Biochemist: A tryptophan sits on a loop of our target, a SnoaL-like protein, right beside an aspartate. What does a site like that ask of an 81-residue minibinder?

The target sequence is MTREYVGSVPDAEWRRILTDFLARADEFRVHMPDGYGELCYGRAAFQALPGVKVRPWSGMRDAIEIVGPLTPAATDLFLRLEVSLESFDTDEKLWDYELVENGTVVLSIGDFHDLMIEVGD

The starting binder is SRPLTLFEVALIFEEVKGKSVFSFEQRLVLFRILQTVKARYAAGRPLTREEIADIARELYRQSDPDLVREAVDLFIEVINQ

Here is the predicted structure of the unmutated complex.
């Protein structure tokens, strides 16, 4: 697992990186707080995807994880919701998520991509 | 002491997040510290450990201590290692 800082990556380059990982991975895991009501950026859209499971997430107190296959519908949803890496508007970013290939996390995004991406080799 | 690179700053934030299971509010305070630090680096102003700790203390003074104290105290502890 290689770590790279991507907090200053231009949006076009970020979208290319995200698109490449979405094409590699077979599973997504999005993480959201549970204690902020029923609506969180992207929660309803991910829960509506077929074949998803909602379960507790141990990475944060009072948090859930929505897990599902990376179907074309899920891929399109990621690309619609992830508008900008450079924006500080929390209504334009997924807060925390992982993309998984054959059981291995190949992309890990935390804290609105303001920190580091864990990138698989 | 010397200024840190943004990579070194990111590693410190990852270490802090690995030492405790925070609430969303605590994660947001750490995020606001990082945003403030990033703004200085974007302006060409790299920061020492001490200067970053000062930023964390200022945000703590402006925050609800019951919500954020644990996260800020741990951050200051880690940055001073």

Structural biologist: We can compare each binder variant with the incumbent, the best design so far. All structures and binding changes here come from a model's prediction of the interface, not from measurement.

Biochemist: What does E14I do?

Structural biologist: Glu14, in the binder's first helix, rests against target Leu115, near the like charge of target Glu118. The variant scores below the starting design. The model cannot place it reliably, so the cause is unclear.

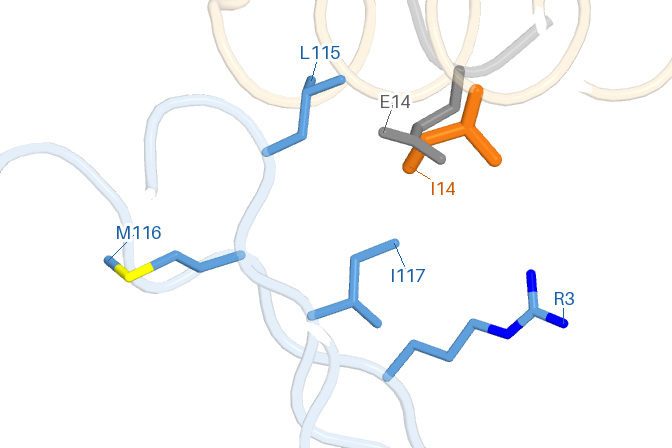
E14I near target Leu115, Met116 and Ile117, with the old side chain gray, the new one orange and target residues blue. Dashes in these pictures mark polar contacts in a single prediction; the description keeps to bonds found in a majority of the models.

Biochemist: And L6T+F22M?

Structural biologist: Leu6 has no consistent partner, while loop residue Phe22 hydrogen-bonds to target Arg61, backbone to backbone. The pair is a predicted loss. Its placement is uncertain, and neither mutation can be singled out.

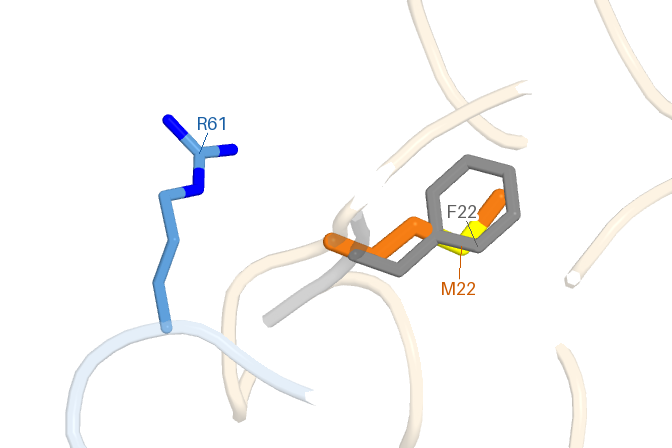
F22M beside target Arg61.

Biochemist: What about F24V?

Structural biologist: Phe24, in the second helix, contacts target Pro33, Tyr36, Met60 and Trp95. Valine is a predicted gain and becomes the incumbent. It keeps Pro33 and Met60, while binder Leu28 reaches target Glu38 and binder Glu25 loses its hydrogen bond to Tyr36. Removing the ring may let the helix settle differently.

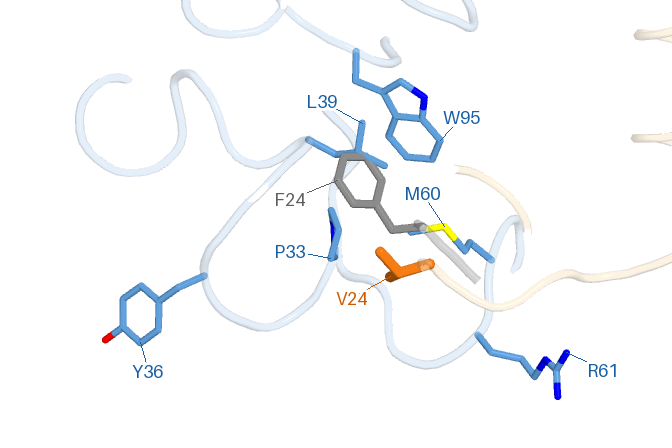
F24V among target Pro33, Tyr36, Met60 and Trp95.

Biochemist: How does V24L+F31L fare?

Structural biologist: Val24 touches target Pro33 and Met60, and Phe31, along the same helix, meets target Asp111 and Phe112. Together the mutations are predicted to stabilize the complex, and both carry forward. Leu31 keeps the same partners and Leu24 adds target Leu39. That extra nonpolar packing may help, but the credit cannot be divided.

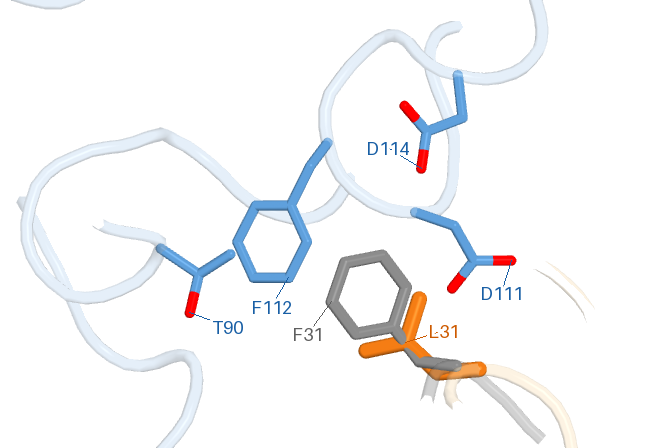
F31L beside target Asp111 and Phe112.

Biochemist: And L24I?

Structural biologist: Leu24 lies against target Pro33, Leu39 and Met60. Isoleucine scores level with the incumbent, so leucine stays. Those contacts persist, suggesting that the patch accepts either branching pattern.

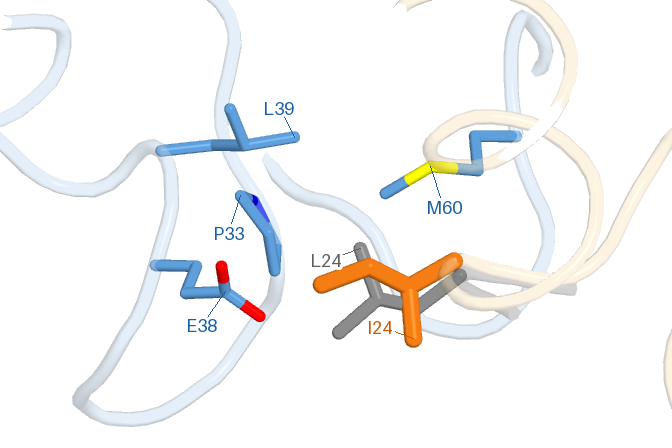
L24I among target Pro33, Leu39 and Met60.

Biochemist: What happens with E14L?

Structural biologist: Glu14 now only grazes target Leu115. Leucine brings a large predicted loss. It meets target Phe88, Phe112 and His113, with the binder docked differently. Both nonpolar replacements lose, so this position may prefer a polar residue.

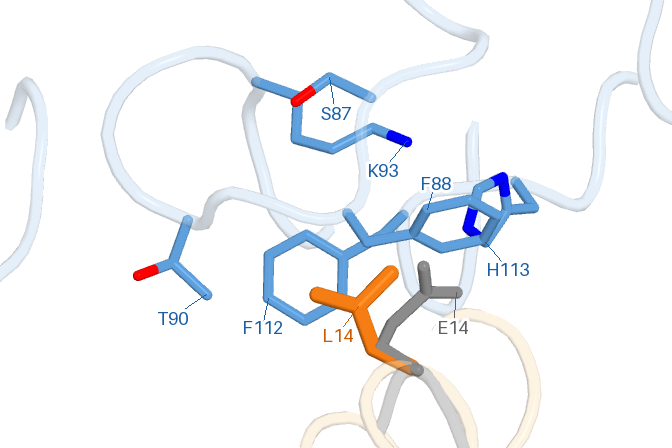
E14L near target Phe88, Phe112 and His113, with the old binder laid onto the new pose.

Biochemist: And next door, F13Q?

Structural biologist: Phe13 makes only glancing contact with target Leu115. The variant scores far below the incumbent and has no reliable placement. The ring may support the binder's own fold, though the contacts cannot establish that.

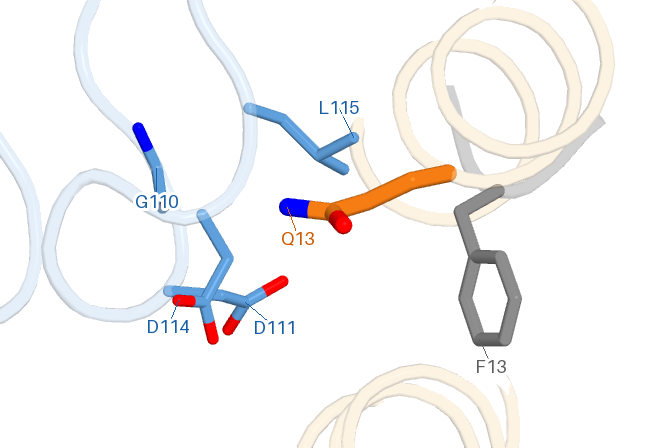
F13Q overlaid on the earlier pose, near target Asp111, Asp114 and Leu115.

Biochemist: What does L31A do?

Structural biologist: Leu31 sits against target Asp111 and Phe112. Alanine is expected to reduce affinity. It retains only Asp111, and binder Leu28 loses target Glu38. A methyl group is probably too short to reach the aromatic ring.

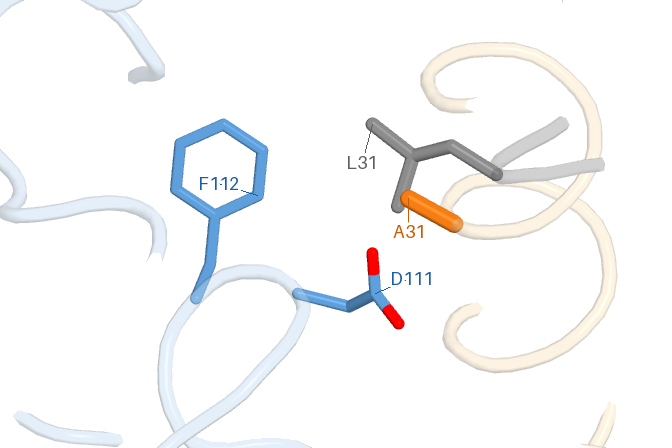
L31A beside target Asp111 and Phe112.

Biochemist: How about L24E+K38Y?

Structural biologist: Leu24 covers target Pro33, Leu39 and Met60, while Lys38, also in the second helix, forms a salt bridge with target Asp114. The pair is predicted to be severely damaging. No dependable pose emerges; burying a charge, losing the bridge, or both could be responsible.

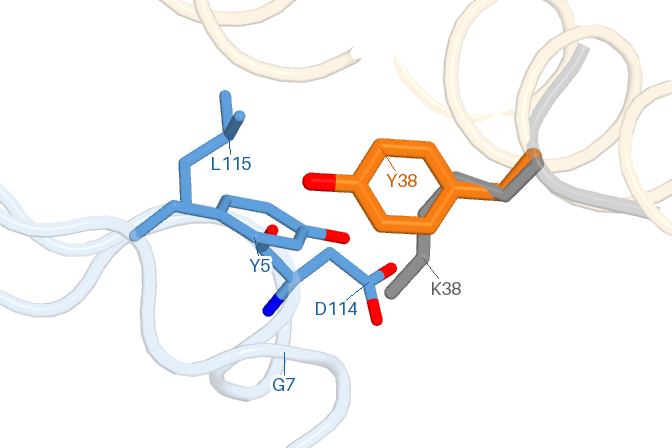
K38Y overlaid on the earlier pose, near target Tyr5, Asp114 and Leu115.

Biochemist: And V21P?

Structural biologist: Val21, in the binder's loop, leans on target Met60 and Arg61. Proline scores below the incumbent. It makes a backbone hydrogen bond to Arg61 but gives up valine's packing, perhaps because its ring constrains the loop.

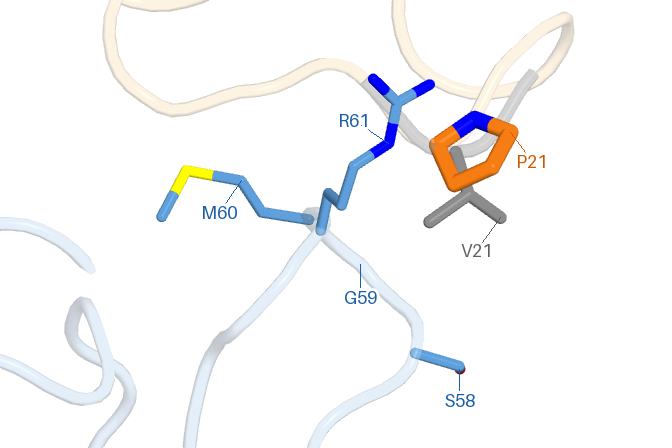
V21P beside target Met60 and Arg61.

Biochemist: What about F7W+V21Y?

Structural biologist: Phe7, in the first helix, lacks a steady partner in this incumbent, and Val21 touches target Met60 and Arg61. The predicted loss is large. Yet Trp7 reaches target Tyr5 and Met116, and Tyr21 keeps valine's partners while adding a backbone hydrogen bond. The contacts do not explain this result.

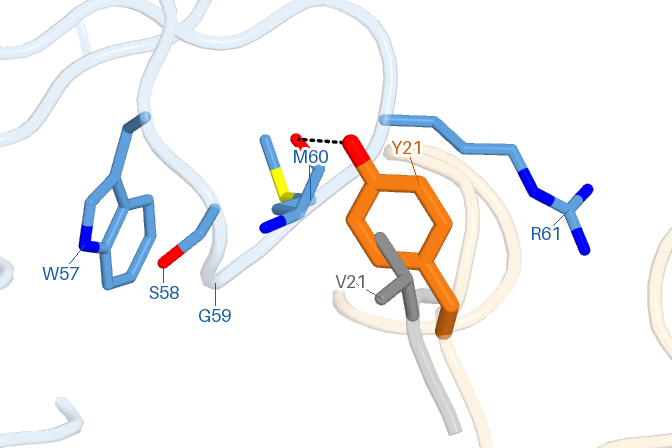
V21Y near target Trp57, Met60 and Arg61.

Biochemist: How does L31K compare?

Structural biologist: Leu31 contacts target Asp111 and Phe112. Lysine is predicted to destabilize the complex greatly. It touches target Trp95 and Phe112 and hydrogen-bonds to Asp111's backbone, while binder Leu28 trades target Glu38 for Trp95. With no salt bridge, drawing this charge out of water probably costs too much.

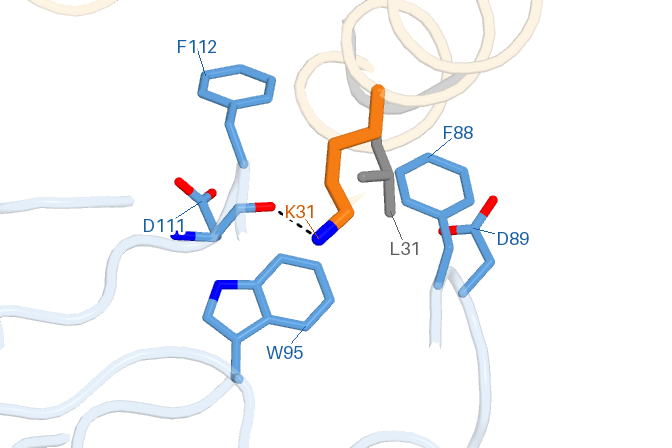
L31K among target Trp95, Asp111 and Phe112.

Biochemist: And F22D+S23N?

Structural biologist: Phe22 makes the backbone bond to target Arg61, and its loop neighbor Ser23 brushes target Met60 and Arg61. This variant is expected to reduce affinity sharply. The binder shifts, neither new residue holds a contact, and binder Val21, Arg27 and Leu28 each lose packing. Either mutation may reshape a loop that positions the second helix.

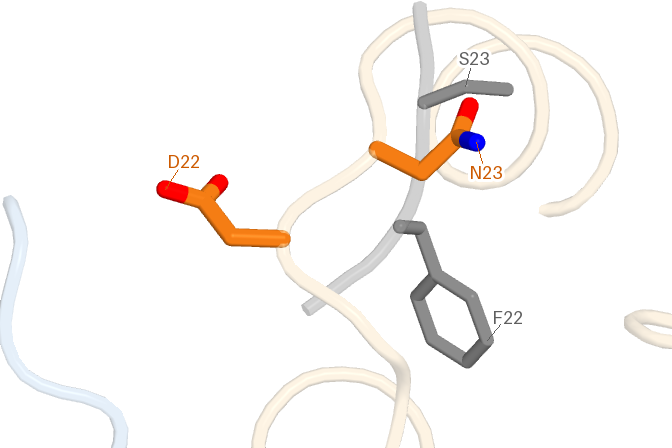
F22D+S23N, with the old binder laid onto the new pose.

Biochemist: What happens with A10Y?

Structural biologist: Ala10, in the first helix, just reaches target Leu115. Tyrosine is predicted to be tolerated, without advantage, so alanine stays. Tyr10 hydrogen-bonds to target Tyr5 and touches target Asp114, but binder Leu6 and Leu34 lose contacts, possibly cancelling the benefit.

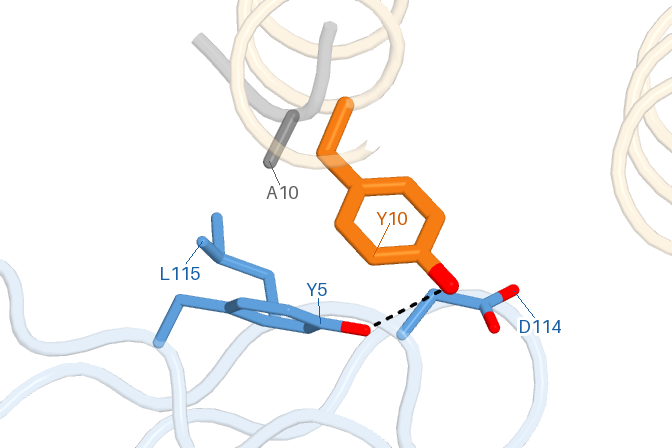
A10Y near target Tyr5, Asp114 and Leu115.

Biochemist: And L34R?

Structural biologist: Leu34, in the second helix, rests on target Leu115. Arginine is expected to enhance affinity and joins the incumbent. It forms a salt bridge with target Asp114 and a hydrogen bond to target Tyr5, while binder Lys38 gains target His113. A long, positive side chain seems to suit this acidic spot.

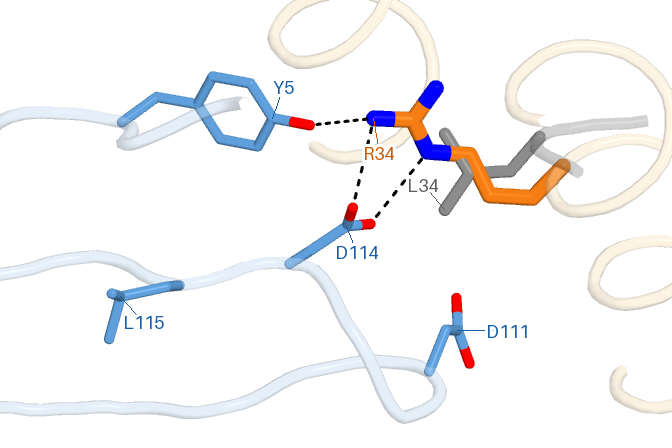
L34R among target Tyr5, Asp114 and Leu115.

Biochemist: What does L6I do?

Structural biologist: Leu6, in the first helix, skims target Tyr5 and Gly7. Isoleucine scores far below the incumbent. It lightly touches target Tyr5 and Ser8, too small a difference to explain the drop. Branching near the backbone might disturb the helix.

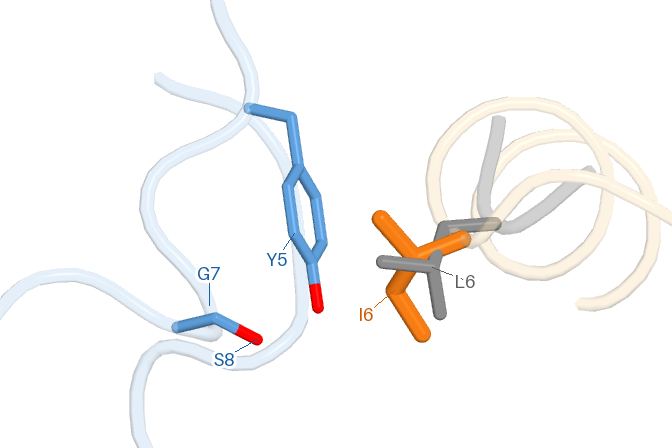
L6I near target Tyr5, Gly7 and Ser8.

Biochemist: How about F7Q?

Structural biologist: Phe7 now lies against target Tyr5. The prediction is essentially unchanged, and phenylalanine stays. Glutamine hardly reaches Tyr5, suggesting that this packing contributes little.

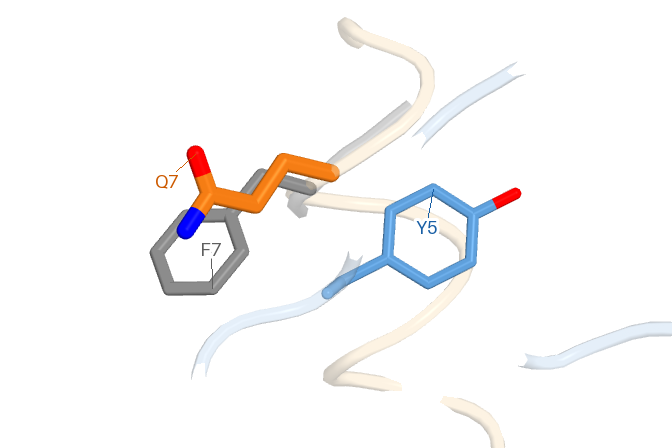
F7Q beside target Tyr5.

Biochemist: And V29F?

Structural biologist: Val29, in the second helix, has no regular target partner. The variant scores on a par with the incumbent and is not kept. Phe29 finds no partner either, so it probably faces away. Binder Arg34 loses its hydrogen bond to target Tyr5, hinting that this bond is dispensable.

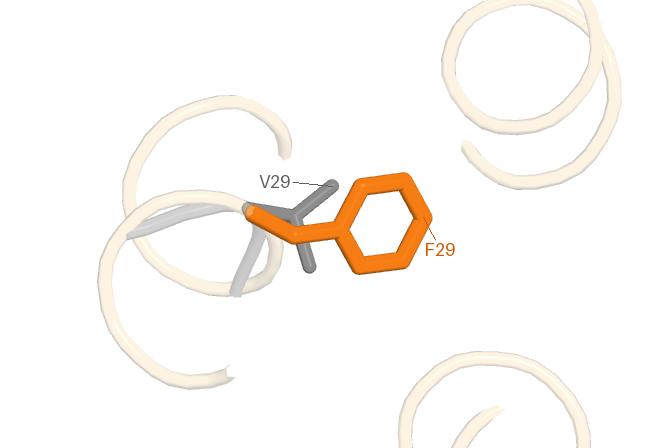
V29F on the binder.

Biochemist: Which design is best overall?

Structural biologist: The one carrying F24L+F31L+L34R, which scores far above the start and has a confidently predicted interface.

Its sequence is SRPLTLFEVALIFEEVKGKSVFSLEQRLVLLRIRQTVKARYAAGRPLTREEIADIARELYRQSDPDLVREAVDLFIEVINQ

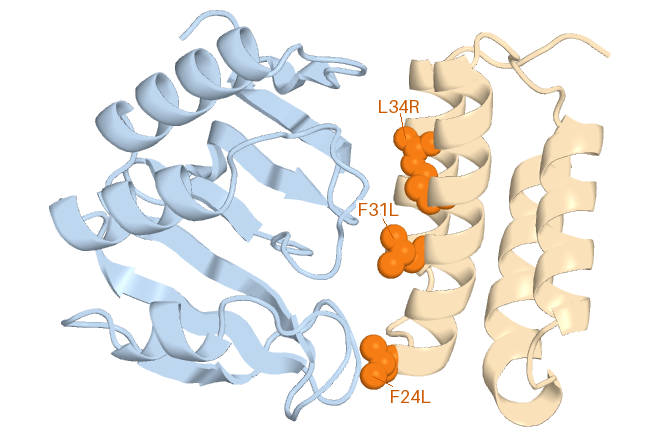
The final complex, with the target pale blue, the binder pale orange and side chains that differ from the start as orange spheres.

Biochemist: So what does this target want from a binder?

Structural biologist: The predictions favor an interface carried by the second helix. They favor leucine or isoleucine at binder position 24 against target Pro33, Leu39 and Met60, leucine at 31 against target Asp111 and Phe112, and arginine at 34 beside target Asp114. In the preceding loop, they favor keeping Val21's packing and Phe22's backbone bond to target Arg61. Binder Lys17 and Arg27 form salt bridges with target Asp111, though no variant tests them.

They disfavor phenylalanine at binder position 24, alanine or lysine at 31, proline at 21, and leucine or isoleucine at 14. They also argue for leaving Leu6 and Phe13 alone: a residue that scarcely touches the target is not necessarily free to change.